Scientist: The surface this antibody Fv covers on FlhD, a flagellar transcriptional regulator from Burkholderia mallei, is mostly helical, with hydrophobic side chains lying among polar and charged ones.

The target sequence is: MSATSEMLAEINEVNLSYLLLAQRLLREDKAMGMFRMGISEELADVLVNLTLAQTVKLAASNQMLCRFRFDDHALLSSLADKGRSSAVSHAHSAILMAGQPVESLR

The starting binder is: VH: QVELVQSGAEVKKPGESLKISCKGSGYTSFPYSIGWVRQAPGKGLEWMGEILINYGVIEYSPSFQGQVTISADKSISTAYLQWSSLKASDTAMYYCARYDYLKLSFDYWGQGTLVTVSS VL: DIALTQPASVSGSPGQSITISCTGTSSDVRDYDYISWYQQHPGKAPKLMIYEDNKRPSGVSNRFSGSKSGNTASLTISGLQAEDEADYYCSSSSESLDIVVFGGGTKLTVL

Backbone model:
């Protein structure tokens, strides 16, 4: 298997893990699941109602279904800054993640 | 080469427990599950349920829900079918088969495990 | 409940074509997505012959063909040979219900 084919297979596995986790979180606590996943209620309702067969089919993508929620590269770079405590870095990251827009259906 | 190797034949008495196994090799897990299919003597094939081994996600046929337990040990790529209390009507051949969620079919089958339950 | 109905038996002579039917009992078309067909010789595990209604896996003879119209699927075997004598099962999956069903099976006899 080529290196490209191996990476595509890994994308599929991550997508499936992501979708199954999303469904489990939303089924246990919809509001908390929406918060942890960063998704709107509309998208949450679609995801939680997918069957396993539909979930596996959706996971079969050449692209990651999850997106990186952190869009301030300067603050991401600060996580590697020498001499800062990890507690301070984690607080900054949590604040930025809490402020990011919620993923929704278009 | 895809292989599904099942545990050997079993002769049991009513009321005994049993756990049979299906070890898969030669393929990557996506988009496959392992299904269990029952065939009573002289009868047709019956889908019992299936498991995504690496995730522990299980689907049961409504006819077998609560009658058997499907489980897996992902560290050895092995699926299990288990009864807590066997009945004579559980006498059958039990196949495991690899289910492809994209093609919606069973493309590779184990050799079968014959379970005989008699007093 | 979704179910698939097959004739109990069919027969044919060497060289002829035969067709095995598989009919869904539910009127809801969402209950039946793809049909697959399996061949089982006595004492052996089933073998996939047709998937996605009409596709053949690698290594399956082009004498085997599948079709589907409405709630009825068909397996056609052309140029019938003695080794085609076996039991044949159709199967359908429902993506919307996460279930799989098998037909009752058809015994093919080659006379």
């Amino acid at each position: 298997m080529s290196a490209t084919s191996e990476m595509l297979a890994e994308i599929n596995e991550v997508n499936l893990s992501y979708l199954l986790l999303a469904q489990r979180l939303l089924r246990e606590d919809k509001a908390m699941g929406m918060f942890r996943m960063g998704i709107s209620e509309e998208l949450a309702d679609v995801l939680v109602n997918l069957t396993l067969a539909q979930t596996v089919k959706l996971a079969a993508s050449n692209q990651m279904l999850c997106r990186f929620r952190f869009d301030d590269h300067a603050l991401l770079s600060s996580l590697a800054d020498k001499g800062r405590s990890s507690a301070v870095s984690h607080a900054h990251s949590a604040i930025l993640m809490a402020g990011q827009p919620v993923e929704s259906l278009r | 080469q895809v292989e599904l190797v099942q545990s050997g034949a079993e002769v049991k008495k009513p009321g005994e427990s049993l756990k049979i196994s299906c070890k898969g090799s030669g393929y990557t897990s996506f988009p496959y599950s392992i299904g269990w299919v029952r065939q009573a003597p002289g009868k047709g094939l019956e889908w019992m349920g299936e498991i995504l081994i690496n995730y522990g996600v299980i689907e049961y046929s409504p006819s077998f829900q609560g009658q058997v337990t499907i489980s897996a040990d992902k560290s050895i790529s092995t699926a299990y079918l288990q009864w807590s209390s066997l009945k004579a009507s559980d006498t059958a051949m039990y196949y495991c088969a690899r289910y492809d969620y994209l093609k919606l079919s069973f493309d590779y089958w184990g050799q079968g495990t014959l379970v005989t339950v008699s007093s | 409940d979704i179910a698939l109905t097959q004739p109990a038996s069919v027969s044919g002579s060497p060289g002829q074509s035969i067709t095995i039917s598989c009919t869904g009992t539910s009127s809801d078309v969402r209950d039946y997505d793809y049909i697959s067909w399996y061949q089982q010789h006595p004492g052996k595990a089933p073998k996939l012959m047709i998937y996605e209604d009409n596709k053949r896996p690698s290594g399956v003879s082009n004498r085997f063909s599948g079709s589907k119209s409405g709630n009825t699927a068909s397996l056609t075997i052309s140029g019938l040979q003695a080794e085609d004598e076996a039991d044949y099962y159709c199967s359908s999956s429902s993506e919307s219900l996460d279930i799989v069903v098998f037909g009752g099976g058809t015994k093919l006899t080659v006379l």

How do they meet?

Colleague: Every structure and outcome here is a computed prediction, not a measurement. Numbering runs sequentially along each chain; binder residues carry VH or VL, and unprefixed ones are FlhD's.

VH Phe30 bridges two helical stretches, touching Asn12, Glu13 and Leu16 on one and Val56, Ala59 and Ala60 on the other. CDR-H2 covers Leu16, Ser17, Leu20 and Leu52, while CDR-H3 and CDR-L3 meet the stretch from Thr51 to Ala60.

Scientist: I'm thinking about VH P31M, in CDR-H1. Worth it?

Colleague: Probably not; binding is predicted to fall. Proline only grazes Val56, whereas methionine reaches Asn12, Leu16, Ala59 and Ala60. But VH Ser29 and VH Phe30 lose their hydrogen bonds to Glu13, so methionine may crowd a patch its neighbor already occupies.

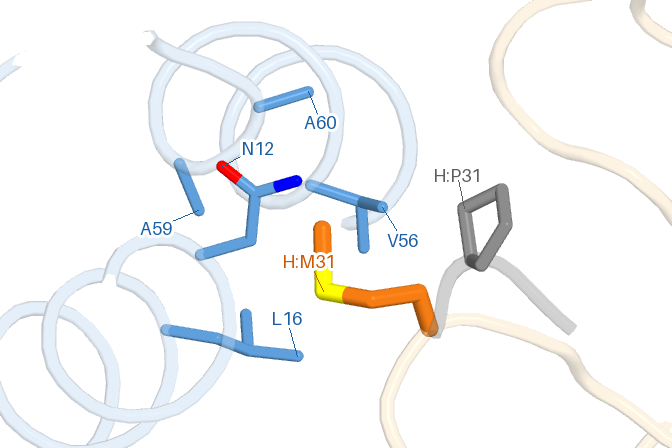
VH P31M with Asn12, Leu16, Val56, Ala59 and Ala60; close-ups show old side chains gray, new ones orange and target residues blue. These views use one predicted model apiece and draw its polar contacts as dashes; the text follows the consensus of the predictions, so the two can differ.

Scientist: How would you classify the mutant combining VH F30M, V57F and Y101V?

Colleague: Strongly affinity-reducing, by prediction. The new side chains keep most of the old partners, but VH Met30 misses Val56, and VH positions 29, 30 and 55 all lose hydrogen bonds to Glu13. No single swap can be blamed.

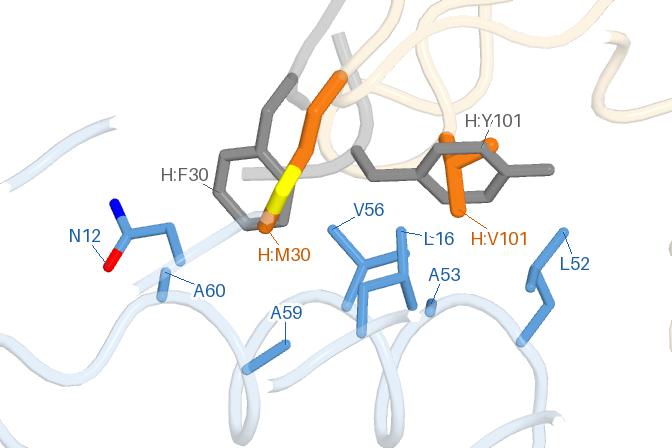
VH F30M and Y101V with Asn12, Leu16, Leu52, Ala53, Val56, Ala59 and Ala60.

Scientist: Say we put in VH S29N, VH Y101L and VL N54S. Gain, loss or no real change?

Colleague: No real change is expected. In CDR-H3, leucine covers Leu52, Ala53 and Val56 as tyrosine does, suggesting the ring is dispensable. VH Asn29 gives up serine's hydrogen bond to Glu13, and VL position 54 has no lasting contact either way.

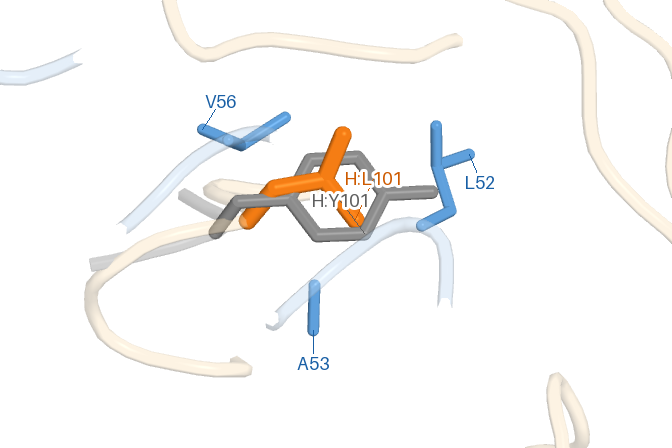
VH Y101L with Leu52, Ala53 and Val56.

Scientist: Are VH T28R, Y55H and Y101L worth making together?

Colleague: Probably, yes. A gain in binding is predicted, making this the best design so far. In CDR-H1, where threonine has no stable contact, arginine reaches Met1 and Ala9 and forms a salt bridge with Glu6. In CDR-H2, histidine keeps tyrosine's packing against Leu16, Ser17 and Leu20 and hydrogen-bonds to Ser17 as well as Glu13. Leucine still covers Leu52 and Val56. All three carry forward, though this mutant cannot divide the credit.

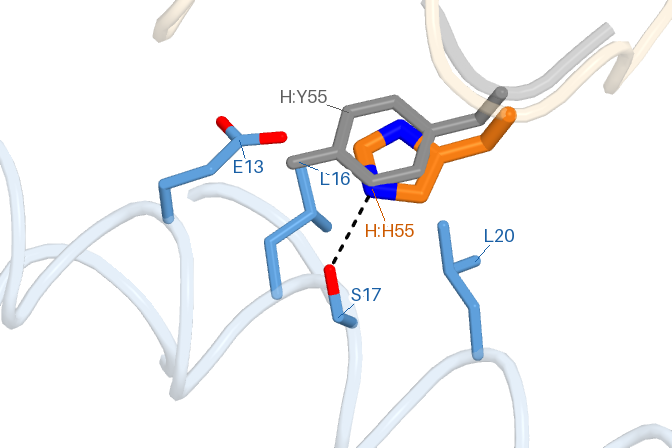
VH Y55H with Glu13, Leu16, Ser17 and Leu20.

Scientist: On that design, is VH F30N enhancing, reducing or neutral?

Colleague: Neutral, as modelled. Asparagine gives up Val56, Ala59 and Ala60 but keeps Leu16 and hydrogen-bonds to Glu13 and the Asn12 backbone. Those polar bonds may offset the lost packing. Phenylalanine stays.

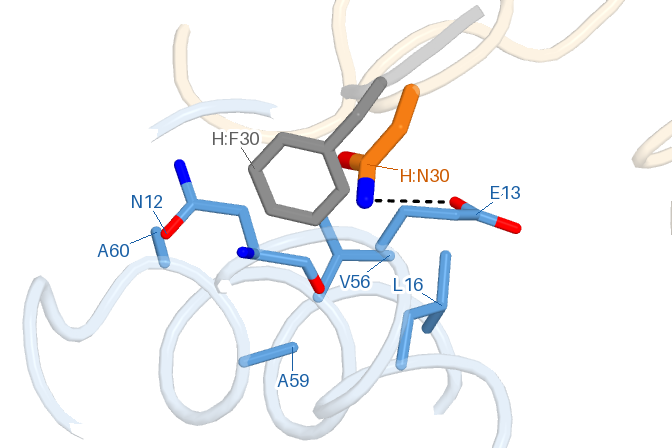
VH F30N with Asn12, Glu13, Leu16, Val56, Ala59 and Ala60.

Scientist: Suppose we make VH H55Y. Gain, loss or neither?

Colleague: A predicted loss. Tyrosine covers the same residues, but a hydrogen bond to the Glu13 backbone replaces histidine's bonds to Glu13 and Ser17. This isolates histidine as a contributor; its smaller ring may place its polar atoms better.

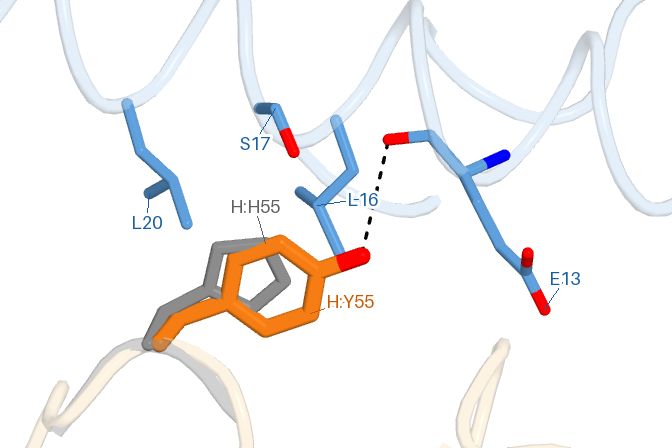
VH H55Y with Glu13, Leu16, Ser17 and Leu20.

Scientist: Would VH P31T, N54G and H55Y together be worthwhile?

Colleague: Probably not; binding is predicted to fall sharply. Threonine settles against Val56, but VH Phe30 loses that contact. Glycine drops asparagine's faint touch on Glu13, and tyrosine makes neither of histidine's hydrogen bonds. VH H55Y is unfavorable alone, so it likely explains part of the drop.

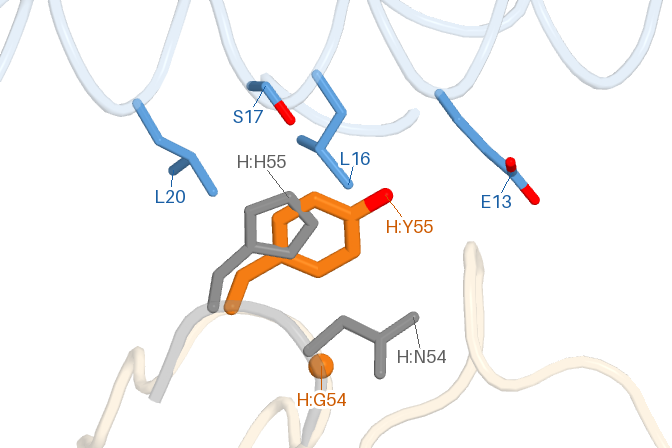
VH H55Y and N54G with Glu13, Leu16, Ser17 and Leu20.

Scientist: Classify VL S96F with L97T, in CDR-L3.

Colleague: Slightly affinity-enhancing in the prediction, so both join the best design so far. Before and after, VL position 96 only brushes Thr51 and Gln54, and VL position 97 brushes Thr51. The contacts don't explain the gain.

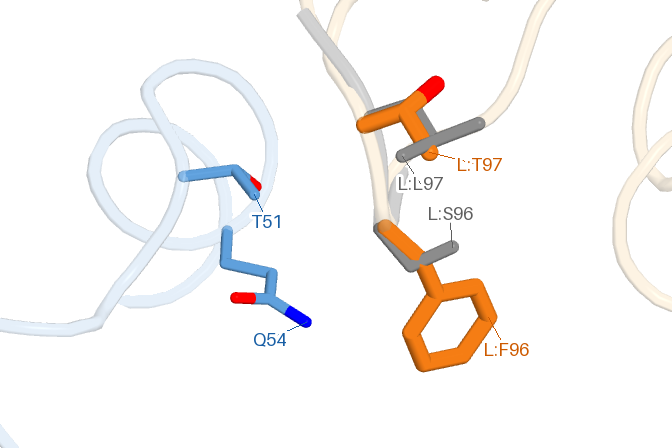
VL S96F and L97T with Thr51 and Gln54.

Scientist: Say we introduce VH R28T, VH F30P and VL T97L. Which way does binding go?

Colleague: A large loss is predicted. Threonine lacks arginine's reach to Met1 and Ala9. Proline touches only Glu13 and Leu16, giving up phenylalanine's bridge to Val56, Ala59 and Ala60, and VH Leu102 loses Ala60 too. VL position 97 still just skims Thr51.

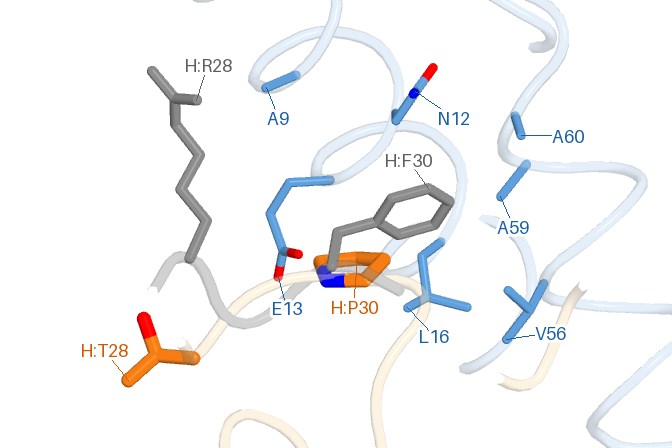
VH F30P and R28T with Ala9, Asn12, Glu13, Leu16, Val56, Ala59 and Ala60.

Scientist: I'm considering VH N54K with L102Y. Worth it?

Colleague: Probably not; weaker binding is expected. Lysine turns a glancing contact with Glu13 into a salt bridge, but VH His55 loses its hydrogen bond there, perhaps through competition. In CDR-H3, tyrosine keeps leucine's contacts with Lys57 and Ala60 but misses Val56. Either swap could be responsible.

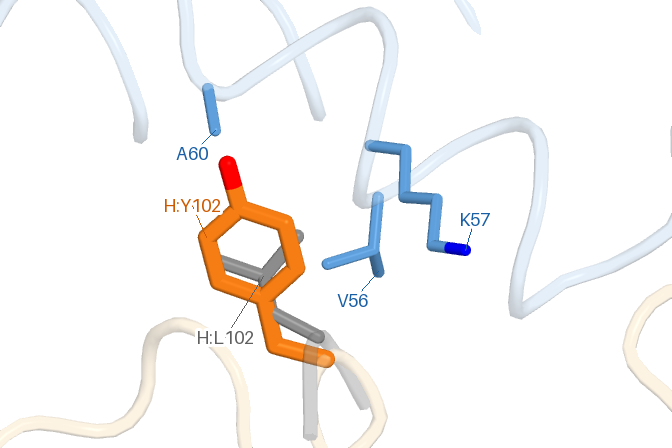
VH L102Y with Val56, Lys57 and Ala60.

Scientist: Which class does VL D53V, in CDR-L2, belong to?

Colleague: It is computed to be slightly affinity-enhancing and becomes the best design so far. Neither aspartate nor valine has a lasting contact with FlhD. VH Arg28 gains a hydrogen bond to Ser5, but nothing clearly links that to the swap.

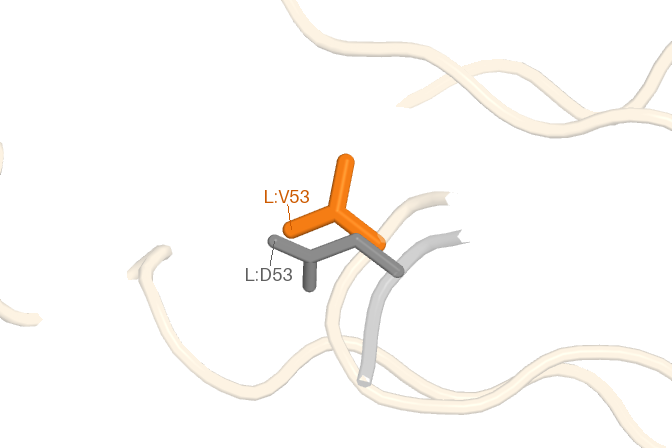
VL D53V, with no target residue near enough to draw.

Scientist: With VH V57I in CDR-H2, is it gain, loss or no real change?

Colleague: No real change is predicted. Both branched side chains rest against Leu20 and Leu52, and the extra carbon finds no new partner. Valine stays.

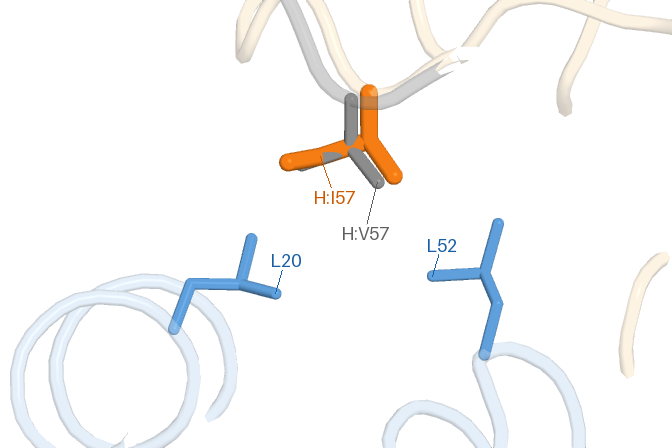
VH V57I with Leu20 and Leu52.

Scientist: Is VH R28I worth making?

Colleague: Not for binding; no change is expected. Isoleucine loses arginine's contacts with Met1, Ser5 and Ala9, while VH Tyr27 picks up Met1. Arginine stays, but its contacts seem to matter less than they look.

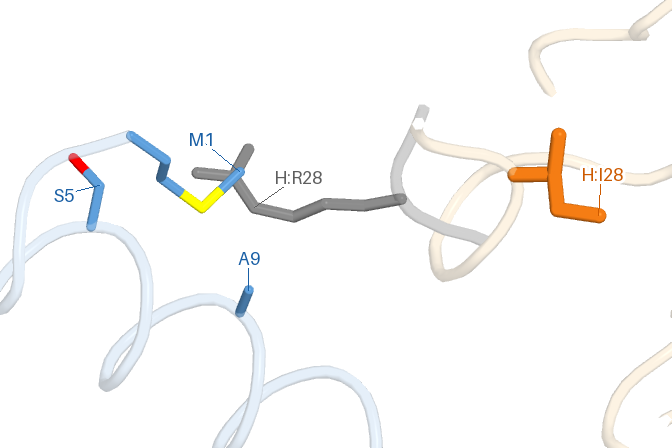
VH R28I with Met1, Ser5 and Ala9.

Scientist: How do you classify VH F30P alone?

Colleague: Affinity-reducing, by prediction. Proline keeps Glu13 and Leu16 but loses Asn12, Val56, Ala59 and Ala60. The backbone hydrogen bond to Glu13 also goes, consistent with proline having no backbone NH. Unlike asparagine, it offers no polar bonds in exchange.

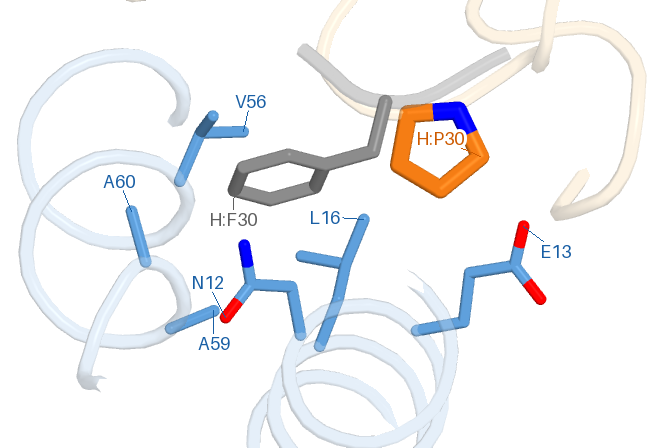
VH F30P with Asn12, Glu13, Leu16, Val56, Ala59 and Ala60.

Scientist: Say we engineer VL D98Q into CDR-L3. Gain, loss or neither?

Colleague: Neither, as modelled. Glutamine keeps the packing against Thr51 and Leu52, adds Ala53, and still hydrogen-bonds to the Leu52 and Ala53 backbone. That suggests those bonds matter more than the negative charge. Aspartate stays.

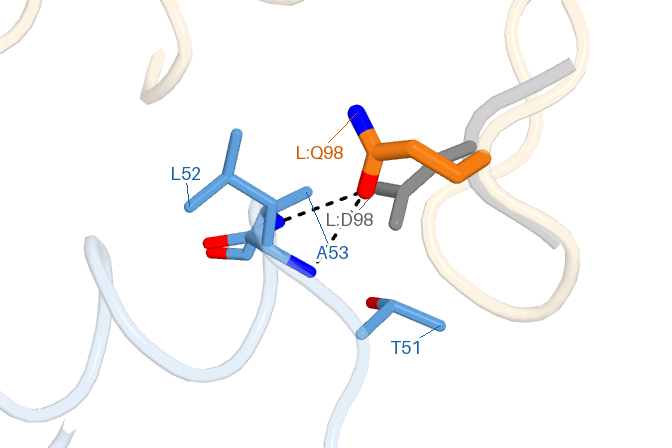
VL D98Q with Thr51, Leu52 and Ala53.

Scientist: What about VH R28D? Worth it?

Colleague: Not for binding, which is predicted to hold level. Aspartate only grazes Met1 and loses Ser5 and Ala9. Since even reversing the charge is tolerated, a positive side chain seems unnecessary here, though arginine is kept.

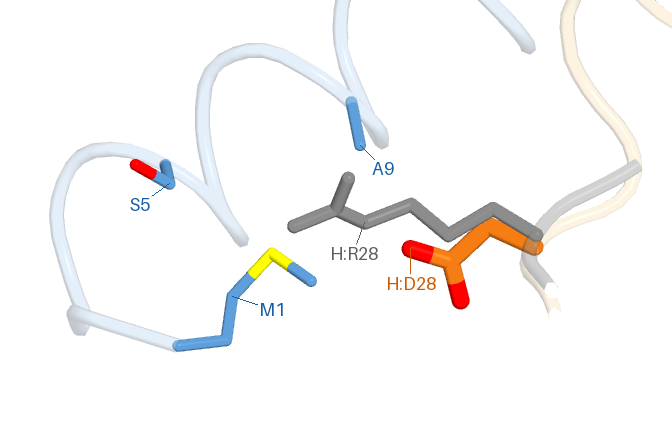
VH R28D with Met1, Ser5 and Ala9.

Scientist: Classify the mutant with VH R28I, VH S29F and VL F96S.

Colleague: It is predicted to be affinity-reducing. Isoleucine again loses arginine's contacts, VH Phe29 lacks serine's hydrogen bond to Glu13, and VL position 96 remains at the fringe by Thr51 and Gln54. VH Val57 also loses Leu52. Because VH R28I alone is neutral, suspicion falls on the other swaps or the combination.

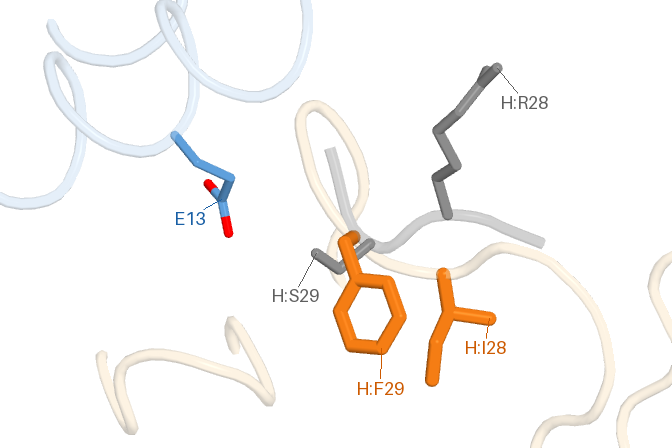
VH R28I and S29F with Glu13, the old binder laid onto the new pose.

Scientist: Suppose we introduce VH F30K. Gain, loss or no real change?

Colleague: A computed loss. Lysine touches only Ala9, leaving phenylalanine's whole patch and the backbone bond to Glu13. A charged tip probably suits the surface around Leu16 and Val56 poorly, and no salt bridge with Glu13 appears to compensate.

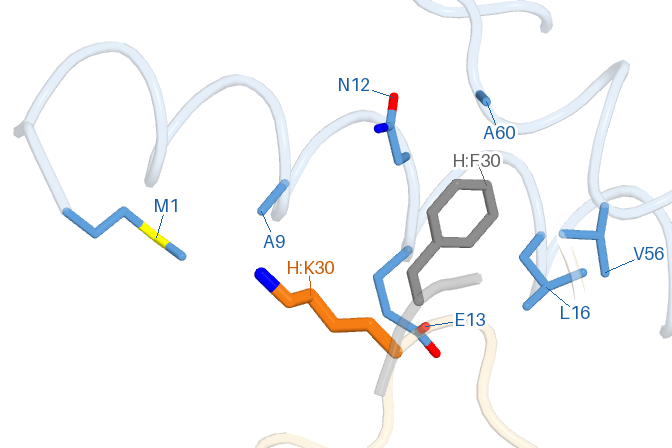
VH F30K with Met1, Ala9, Asn12, Glu13, Leu16, Val56 and Ala60.

Scientist: Would VH L52V, in CDR-H2, be worthwhile?

Colleague: Not for binding; no change is expected. Leucine lightly touches the target's Leu16, Leu20 and Leu52, while valine sits against the last of these. It looks like an even trade, and leucine stays.

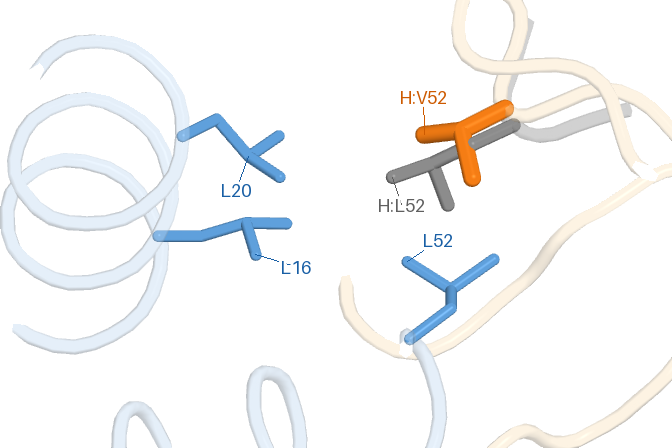
VH L52V with the target's Leu16, Leu20 and Leu52.

Scientist: Which design comes out best overall?

Colleague: The one carrying VH T28R, Y55H and Y101L with VL D53V, S96F and L97T. It is predicted to bind far better than the start, and its interface is modelled with confidence.

Its sequence is: VH: QVELVQSGAEVKKPGESLKISCKGSGYRSFPYSIGWVRQAPGKGLEWMGEILINHGVIEYSPSFQGQVTISADKSISTAYLQWSSLKASDTAMYYCARYDLLKLSFDYWGQGTLVTVSS VL: DIALTQPASVSGSPGQSITISCTGTSSDVRDYDYISWYQQHPGKAPKLMIYEVNKRPSGVSNRFSGSKSGNTASLTISGLQAEDEADYYCSSSSEFTDIVVFGGGTKLTVL

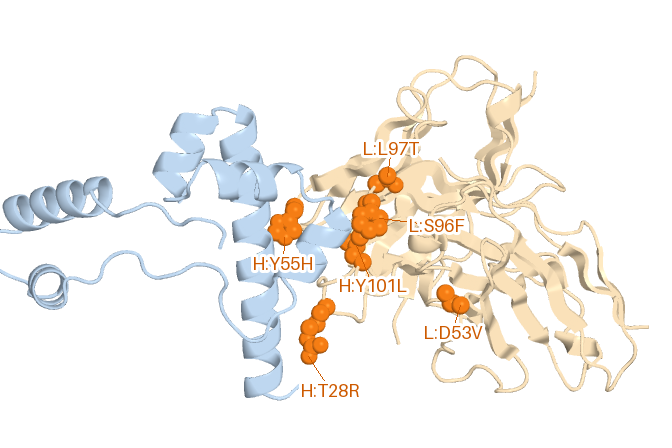
The whole final complex, with the target pale blue, the binder pale orange and side chains that differ from the start as orange spheres.

Scientist: So what does this target want from a binder?

Colleague: The predictions favor hydrophobic cover over Leu16, Leu20, Leu52, Val56 and Ala60, with hydrogen bonds alongside. VH Phe30 spans both helical stretches, although asparagine does about as well, apparently through polar bonds. VH position 55 prefers histidine to tyrosine beside Glu13 and Ser17. Aliphatic side chains serve elsewhere: valine or isoleucine at VH 57, and leucine at VH 101 and VH 102, though neither leucine is tested alone.

In CDR-L3, VL Glu95 pairs with Lys57, and either aspartate or glutamine at VL 98 holds the backbone of Leu52 and Ala53. The retained VL swaps bring slight predicted gains without a clear structural reason, and VH 28 accepts very different side chains.

The predictions argue against proline or lysine at VH 30, methionine at VH 31 and tyrosine at VH 55. They also warn against adding a contact that displaces a neighbor's hydrogen bond to Glu13.